The target, chemotaxis protein CheX from Eubacteriales: MNLRIQEVFLLLIDQVLKDVTDQVGGIRLYRNDTLPSGEVCTMHATFEGGYHATLVLCAELPLLTRLAQRMLQQEHVSAQDIEDLAKEYFNVICGHIAVGLFRAEHISSRFSVPHASVGSYTPEKDTDAQSVLNYVSDQNENAQIIHCVLNESKSIKE

The starting design, a 94-residue minibinder: MSRAEKMFEIAEKLKEYVDERLEKAKDKKERKKLAFLRLKFSGIIDILDEFLDEDDEDDDEEFLEEAIMRIENRSKSGDNHSDVDTFIEIFEEA

Predicted complex (target, then binder):
């Protein structure tokens, strides 16, 4: 694994997450050390091709509720609305990261169709292969993004 | 006008149309479909804008192919996948 490429990917994650969340929902995110709690929406996808990693975004439900309300321009949103819009929101994030990696390192990558689900927050076990970034919104809603580099040798194509 | 510039202009017009429809739409199912479509066209515009700002002539074809792949990959989720595929097919056939 090239440590420089991983550092580039982490910088892209931070920049893209802040920019897309502001662009899509008018919601400002700041780096923080506070973990999410309570009910969260967990979004995930796997990057493949020139870079292999999983990316998980876990955001407190009020944050994603506000995002969905702004996207629909409606006050009432269902849990299904939140999950559907979270998938697309995360799809935008992953797309911008993939473009950024290509521009910065000429690495062509693609990602799986994002999944999203609502549930109780479960802290991830910290490992050397993981990088964790924590955020707080302008309304004190917490979010966490977890990046885990995948070992290319574990590929099933062998 | 290049193919990328044509795609960019059409995506901007489609997004503008979606924005106008979203302001008028009252049905929640229609509003959700329009919100998804708005995000997809916004993403296409952003991707094309980044590639249109490149000044390296050797990158035009390579970057356009990469941009199309990104658009296709990004469009796979949601109900509006086929609308984005149709948009891409129009420009690949031209």
């Amino acid at each position: 694994m090239n440590l420089r490429i991983q550092e580039v990917f982490l910088l892209l994650i931070d920049q893209v997450l802040k920019d897309v969340t502001d662009q899509v929902g008018g919601i400002r995110l700041y780096r923080n050390d506070t973990l999410p709690s309570g009910e969260v929406c967990t979004m995930h996808a796997t990057f493949e091709g020139g870079y292999h990693a999983t990316l998980v975004l876990c955001a407190e439900l009020p944050l994603l509720t506000r995002l969905a309300q702004r996207m629909l321009q409606q006050e009432h949103v269902s849990a299904q609305d939140i999950e559907d819009l979270a998938k697309e929101y995360f799809n935008v994030i992953c797309g911008h990261i993939a473009v950024g990696l290509f521009r910065a390192e000429h690495i062509s990558s693609r990602f799986s169709v994002p999944h999203a689900s609502v549930g109780s927050y479960t802290p991830e076990k910290d490992t050397d292969a993981q990088s964790v970034l924590n955020y707080v919104s302008d309304q004190n809603e917490n979010a966490q993004i977890i990046h885990c580099v995948l070992n290319e040798s574990k590929s099933i194509k062998e | 006008m290049s193919r990328a510039e044509k795609m960019f202009e059409i995506a901007e017009k489609l997004k503008e149309y979606v924005d106008e429809r979203l302001e008028k739409a009252k049905d929640k199912k229609e509003r959700k479909k329009l919100a998804f479509l708005r995000l997809k066209f916004s993403g296409i515009i952003d991707i094309l804008d980044e590639f249109l700002d490149e000044d390296d002539e050797d990158d035009d074809e390579e970057f356009l192919e990469e941009a199309i792949m990104r658009i296709e990959n990004r469009s796979k989720s949601g109900d509006n996948h086929s609308d984005v595929d149709t948009f891409i097919e129009i420009f690949e056939e031209a």

The site ran across several target helices to a neighbouring strand. The binder's second helix lay over the target's hydrophobic Val24, Met71 and Leu72 and acidic Asp81, Asp84 and Glu88. Its third helix faced the target's Val99 and Phe102 and the strand from Ser109 to Phe111. All structures and binding effects described here were computed, and none was measured. Each step made swaps in the running best, initially the starting design.

Step 1 was p.Glu62Asp/p.Glu66Lys. Glu62 had grazed the target's Phe102 and His106, while Glu66 lay against Phe102 and hydrogen-bonded to Ser108. On this prediction, the pair would make binding weaker, and it was dropped. No reliable pose emerged. Shortening one side chain and reversing the other's charge may have disturbed the fit around Phe102.

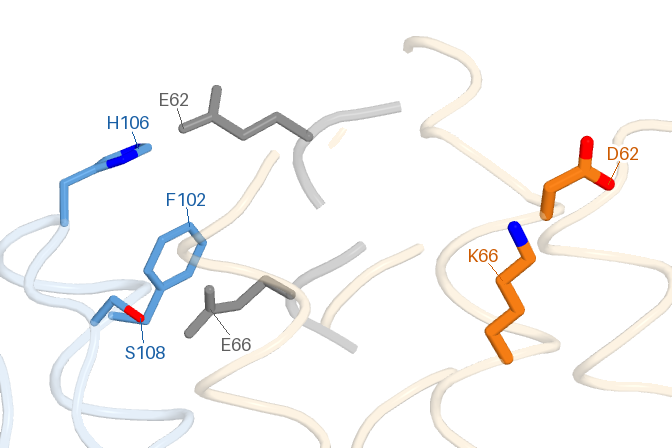
The p.Glu62Asp/p.Glu66Lys variant laid onto the earlier pose near Phe102, His106 and Ser108, with old side chains gray, new ones orange and target residues blue. These views use one predicted model apiece and draw its polar contacts as dashes; the text counts only contacts that most of the models share.

Step 2 was p.Glu50Pro/p.Glu62Asp. Glu50 had hydrogen-bonded through its backbone to the target's Arg103, and Glu62 sat at the fringe of Phe102 and His106. The predicted bottom line was poorer binding, so neither swap was kept. The complex could not be modelled confidently. Proline lacks the amide hydrogen that a helix needs and may have distorted the second helix, although Asp62 could also have contributed.

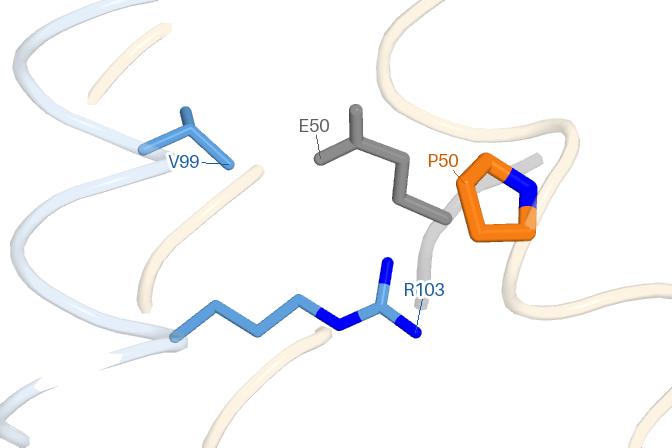
The p.Glu50Pro swap beside the target's Val99 and Arg103.

Step 3 was p.Leu22Lys/p.Leu39Glu. Leu22, in the first helix, had brushed the target's Met71 and Gln73, while Leu39 rested on Val24, Met71 and Glu88. The swaps severely compromised predicted affinity and were discarded. The binder's placement became uncertain. Glutamate at 39 would put a charge on a greasy patch beside another acid, a plausible penalty, though Leu22 was lost at the same time.

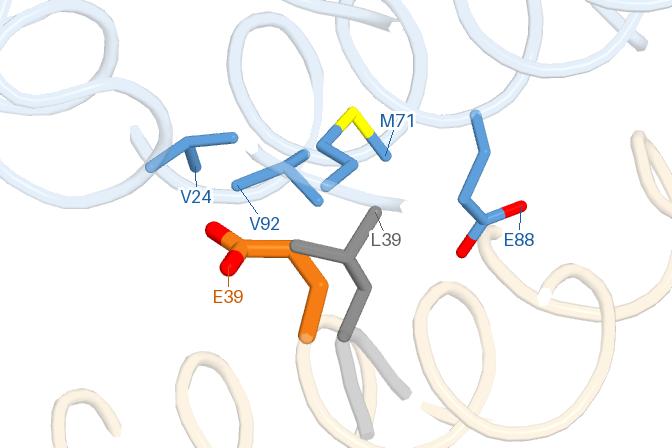
The p.Leu39Glu swap, laid onto the earlier pose, with the target's Val24, Met71, Glu88 and Val92.

Step 4, p.Glu62Ser/p.Glu66Ser, replaced the glutamates near the target's Phe102, including the one bonded to Ser108. Following these swaps, the binder was expected to bind more weakly, and the running best stood. There was no dependable pose to inspect. Serine may have been too short to cover Phe102, and it also favors helices less than glutamate does.

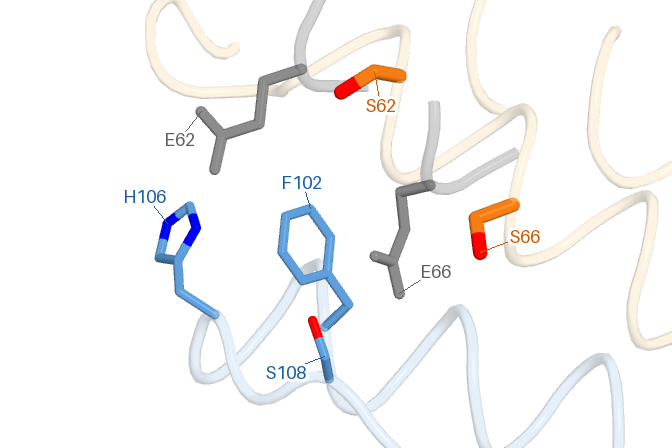
The p.Glu62Ser/p.Glu66Ser swaps near the target's Phe102, His106 and Ser108.

Step 5 was p.Gly43Ala/p.Arg74Asn. Gly43 had made no steady contact, while Arg74 leaned on the target's Val92 and bonded through its own backbone to Asn91. Benchmarked against the running best, the variant ranked higher for predicted binding and took its place. Ala43 now met Val92, and Asn74 hydrogen-bonded to Asn91 and touched Val113. The pose shifted, bringing the binder's Phe63 onto the target's Val99 while Glu66 left Phe102 and Ser108. Alanine may have steadied the helix and filled a gap, but the two swaps could not be credited separately.

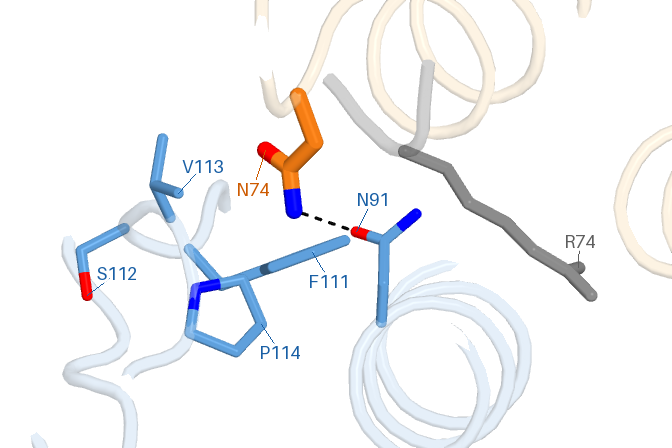
The p.Arg74Asn swap near the target's Asn91, Phe111 and Val113, with the old binder laid onto the new pose.

Step 6 was p.Leu39Phe/p.Ser75Thr. Leu39 by then contacted the target's Val24, Met71, Glu88 and Val92, whereas Ser75 had no consistent partner. In this model, the pair appeared to leave the binder better at binding, and both swaps were carried forward. Phe39 kept leucine's contacts and reached Tyr89. Thr75 settled against Lys87, Glu88 and Asn91, hydrogen-bonding to Glu88. Fuller coverage of the hydrophobic patch and the new polar contact probably outweighed losses elsewhere, including the salt bridge from the binder's Lys28 to the target's Asp81.

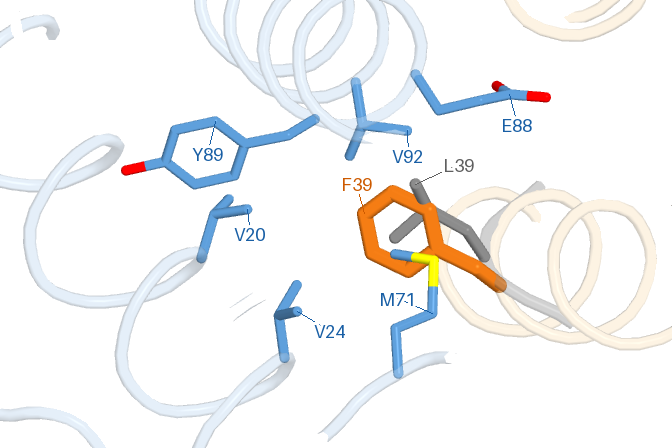
The p.Leu39Phe swap among the target's Val24, Met71, Glu88, Tyr89 and Val92.

Step 7 was p.Ala35Ile/p.Glu54Asp. Ala35 had scarcely reached the target's Met71 and Leu72, and Glu54, in a loop, formed a salt bridge with Arg103. The prediction was that these swaps would make binding stronger, giving a new running best. Ile35 nestled against both hydrophobic residues, while Asp54 preserved the bridge. The larger nonpolar side chain was the likelier source of the gain, though it was not tested alone.

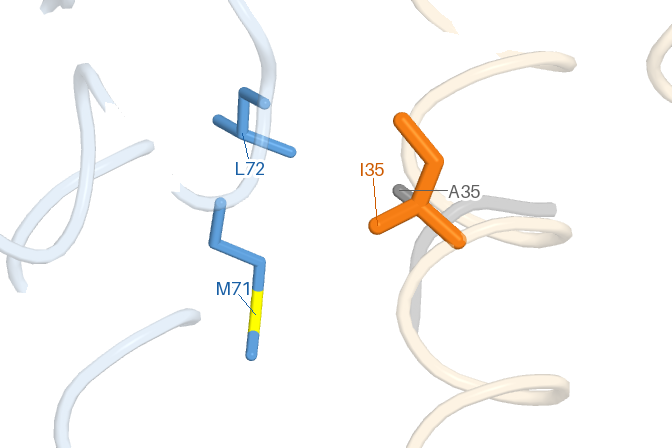
The p.Ala35Ile swap beside the target's Met71 and Leu72.

Step 8 was p.Glu50Arg/p.Phe51Leu. In the running best, Glu50 formed a salt bridge with the target's Arg103, and Phe51 lay across Phe102 and Arg103. The computed verdict was much poorer binding, and the pair was set aside. Arg50 made a backbone hydrogen bond to Arg103 but brought a like charge close to it, and Leu51 no longer reached Phe102. Repulsion and the loss of an aromatic face could both have mattered.

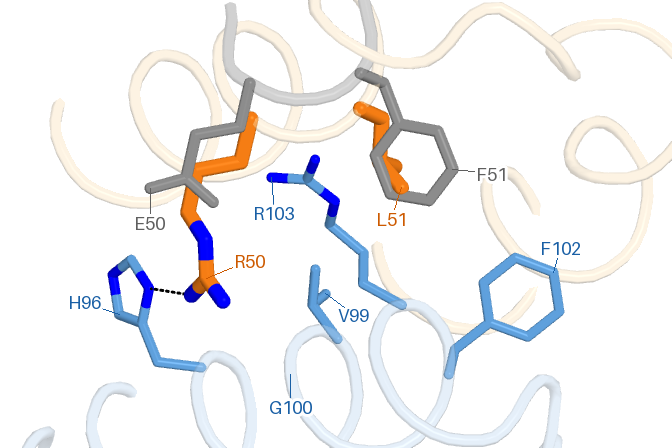
The p.Glu50Arg/p.Phe51Leu swaps near the target's Val99, Phe102 and Arg103.

Step 9 was p.Phe36Tyr/p.Ile47Asn. Phe36 had been surrounded by the target's Met71, Leu72, Asp84, Leu85 and Glu88, while Ile47 rested on His96 and Val99. The swaps sharply reduced predicted affinity and were not retained. No convincing pose was found. Both introduced polar groups at packed positions, where a hydroxyl or amide might shed water without finding a replacement partner.

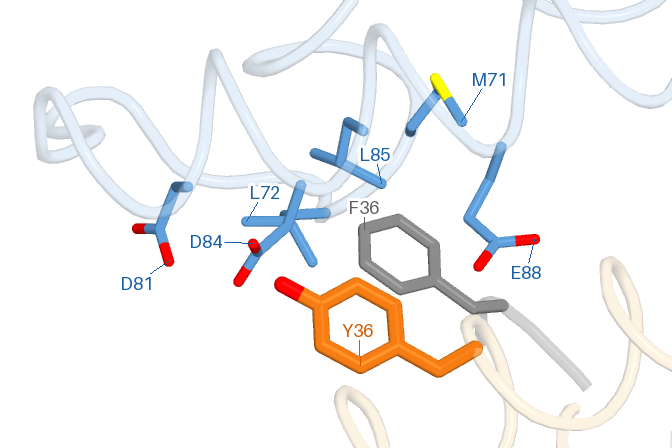
The p.Phe36Tyr swap among the target's Met71, Leu72, Asp84, Leu85 and Glu88.

Step 10 was p.Lys32Arg/p.Glu50Asp. Lys32 had lain along the target's Leu72 and paired with Asp81 and Asp84, while Glu50 paired with Arg103. After these swaps, the modelled binder bound more weakly, so the running best was unchanged. Arg32 reproduced lysine's contacts, but Asp50 held Arg103 only through a backbone hydrogen bond. Aspartate's shorter reach and lower helix propensity were possible causes, though the bulkier arginine could not be excluded.

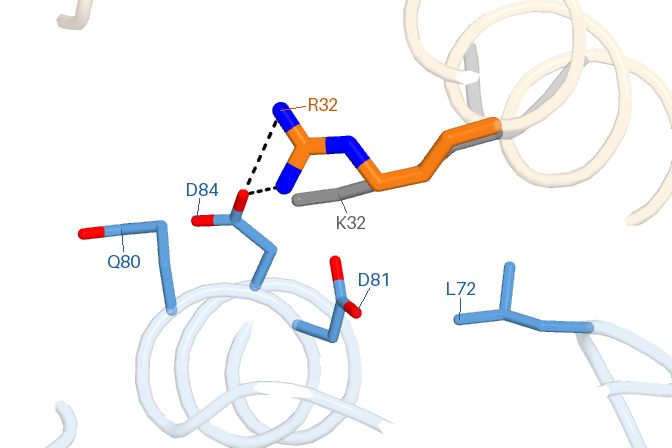
The p.Lys32Arg swap beside the target's Leu72, Asp81 and Asp84.

Step 11 was p.Ala67Phe/p.Arg70Ile. Ala67 had only skimmed the target's Val99. Arg70 touched Phe111 and bonded to its backbone, but sat close to the similarly charged Arg110. Compared with the running best, the variant ranked higher for predicted binding and replaced it. In a shifted pose, Phe67 covered Val99, and Ile70 met Ala98 and Val99. The binder's Lys40 regained a salt bridge to the target's Glu88 and Glu62 bonded to His106, while Glu50 lost its bridge to Arg103. Burying nonpolar surface and relieving repulsion probably both helped.

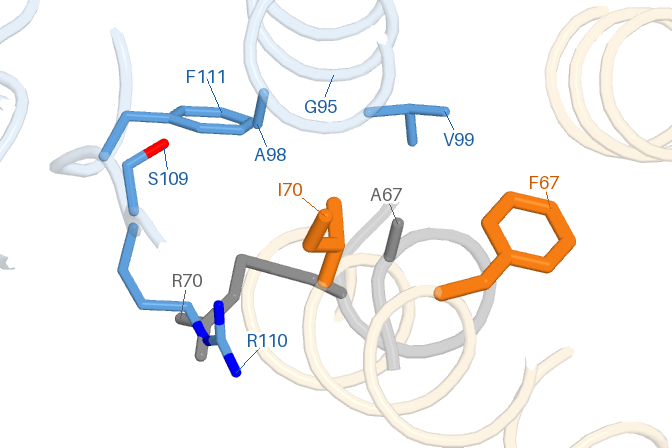
The p.Ala67Phe/p.Arg70Ile swaps near the target's Ala98, Val99, Arg110 and Phe111, with the old binder laid onto the new pose.

Step 12 was p.Glu66Tyr/p.Asn74Thr. Glu66 was by then back against the target's Phe102, hydrogen-bonded to Ser108 and paired with Arg110, while Asn74 touched Asn91 and Phe111. In the model, the binder appeared about as good at binding as before, and the swaps were not adopted. Tyr66 spread over Ala98, Val99, Phe102 and Ser108 and bonded to the backbones of Ala98 and Ser109. Thr74 kept asparagine's neighbours. The gains may have been cancelled by losing the salt bridge and the binder's Ile70 contacts with Ala98 and Val99.

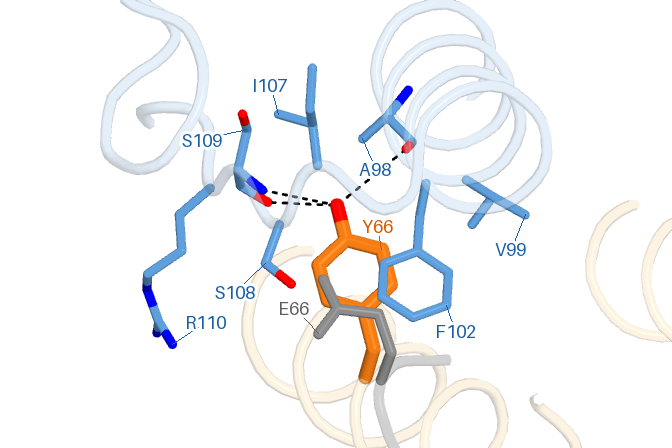
The p.Glu66Tyr swap among the target's Ala98, Val99, Phe102, Ser108 and Arg110.

Step 13 was p.Phe51Ala/p.Phe63Val. Phe51 had rested on the target's Arg103, and Phe63 spanned Val99, Phe102 and Arg103. On this prediction, the pair would make binding far weaker, and it was rejected. Ala51 hardly reached Arg103, and Val63 retained only Phe102. Removing both rings probably left this end of the interface underfilled.

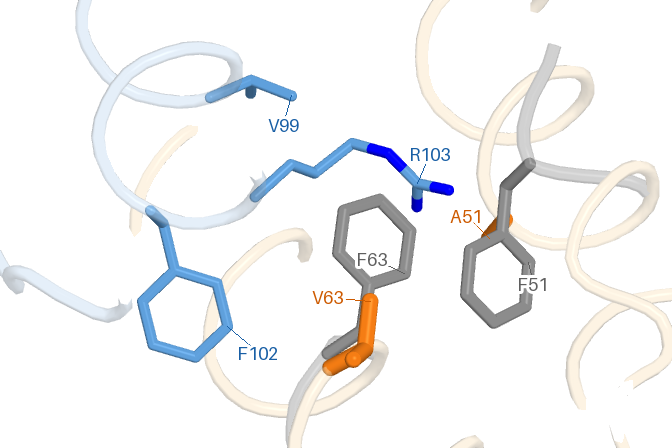
The p.Phe51Ala/p.Phe63Val swaps near the target's Val99, Phe102 and Arg103.

Step 14 was p.Ile35Val/p.Phe63Val. Ile35 had covered the target's Met71 and Leu72, and Phe63 lay over Val99, Phe102 and Arg103. The modelled result was poorer binding, and the running best remained. Val35 kept both partners, whereas Val63 again held only Phe102. Together with step 13, this suggested that position 63 needed a large side chain, although the swap was never made alone.

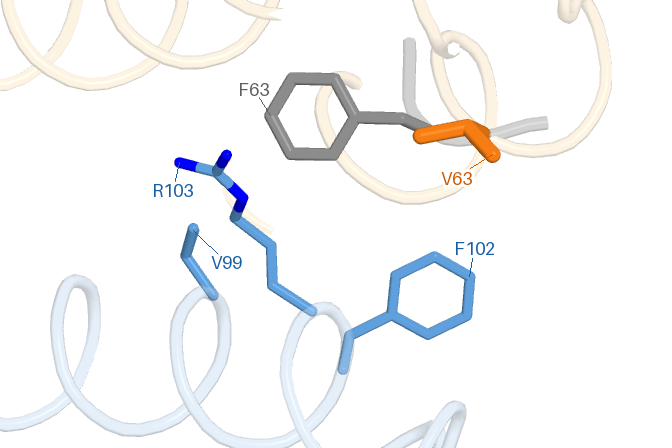
The p.Phe63Val swap beside the target's Val99, Phe102 and Arg103.

Step 15 was p.Ser42Gln/p.Glu50Ala. Ser42 had been marginally in contact with the target's Gln23, as Glu50 now was with Arg103. The swaps left predicted affinity about the same and were not carried forward. Gln42 and Ala50 stayed just as peripheral. In this pose, position 50 apparently did not need an acid, and alanine brought neither repulsion nor helix strain.

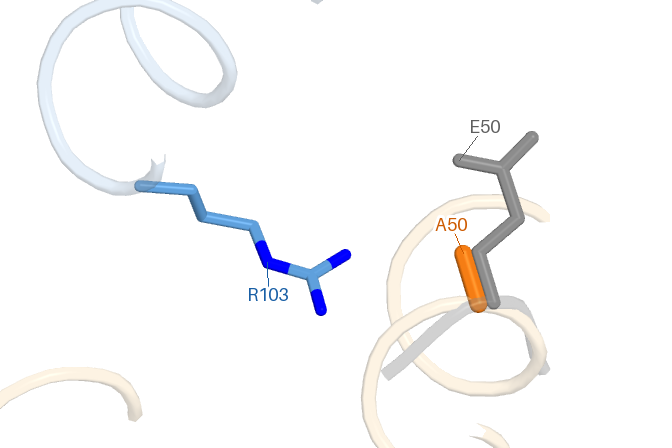
The p.Glu50Ala swap near the target's Arg103.

Step 16 was p.Lys32Leu/p.Glu66Pro. Lys32 had touched the target's Leu72 and bridged to Asp81 and Asp84, while Glu66 engaged Phe102, Ser108 and Arg110. Following these swaps, the binder was expected to bind much more weakly, and both were abandoned. Leu32 touched Leu72, Asp84 and Leu85, and Pro66 touched Val99 and Phe102, but their salt bridges were gone. The pose moved, drawing the binder's Ile35 and Phe36 off the target's Leu72. Lost charge pairing and a proline within the third helix were both plausible causes.

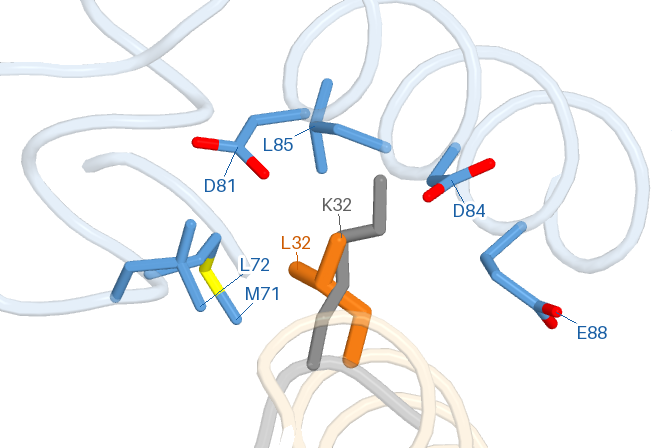
The p.Lys32Leu swap near the target's Leu72, Asp81, Asp84 and Leu85, with the old binder laid onto the new pose.

Step 17 was p.Lys40Arg/p.Asn73His. Lys40 had formed a salt bridge with the target's Glu88, while Asn73 lay against Arg110 and bonded to the backbone of Phe111. The variant ranked about level with the running best for predicted binding and did not replace it. Arg40 kept the bridge and leaned on Glu88, and His73 reproduced asparagine's contacts. Preserving the charge and the hydrogen bond seemed sufficient.

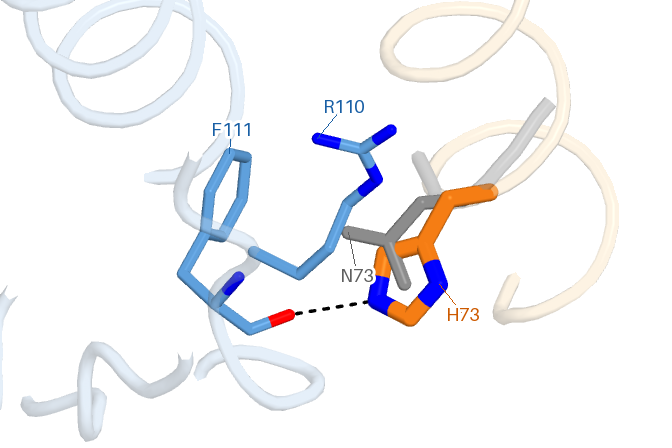
The p.Asn73His swap beside the target's Arg110 and Phe111.

The best design overall came from step 11 and carried p.Ala35Ile/p.Leu39Phe/p.Gly43Ala/p.Glu54Asp/p.Ala67Phe/p.Arg70Ile/p.Arg74Asn/p.Ser75Thr. Its predicted binding was far better than that of the starting design, and its interface was modelled with confidence.

Its sequence: MSRAEKMFEIAEKLKEYVDERLEKAKDKKERKKLIFLRFKFSAIIDILDEFLDDDDEDDDEEFLEEFIMIIENNTKSGDNHSDVDTFIEIFEEA

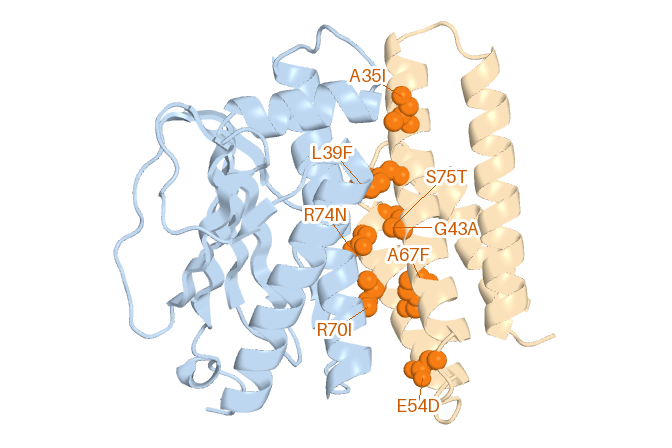
The whole final complex, with the target pale blue, the binder pale orange and side chains that differ from the start as orange spheres.

The predictions favored a binder that filled two hydrophobic patches with large nonpolar side chains. The binder's Ile35, Phe36 and Phe39 covered the patch around the target's Val24, Met71, Leu72, Leu85 and Val92. Its Ile47, Phe63, Phe67 and Ile70 covered the one around Ala98, Val99 and Phe102, with Phe51 on the adjacent Arg103.

Around these patches, the predictions favored complementary charges: a base at binder position 32 for the target's Asp81 and Asp84, a base at 40 for Glu88, and an acid at 54 for Arg103. Position 66 accepted glutamate or tyrosine, both long enough to cover the target's Phe102 and hydrogen-bond nearby. Position 73 suited a hydrogen-bonding partner for the target's Phe111 backbone, and 74 a small polar residue beside Asn91.

Because swaps came in pairs, individual contributions remained inferences. The predictions nevertheless argued against polar or charged groups at binder positions 36, 39 and 47, smaller side chains at 51 and 63, positive charge beside the target's Arg103 or Arg110, and proline within either binding helix.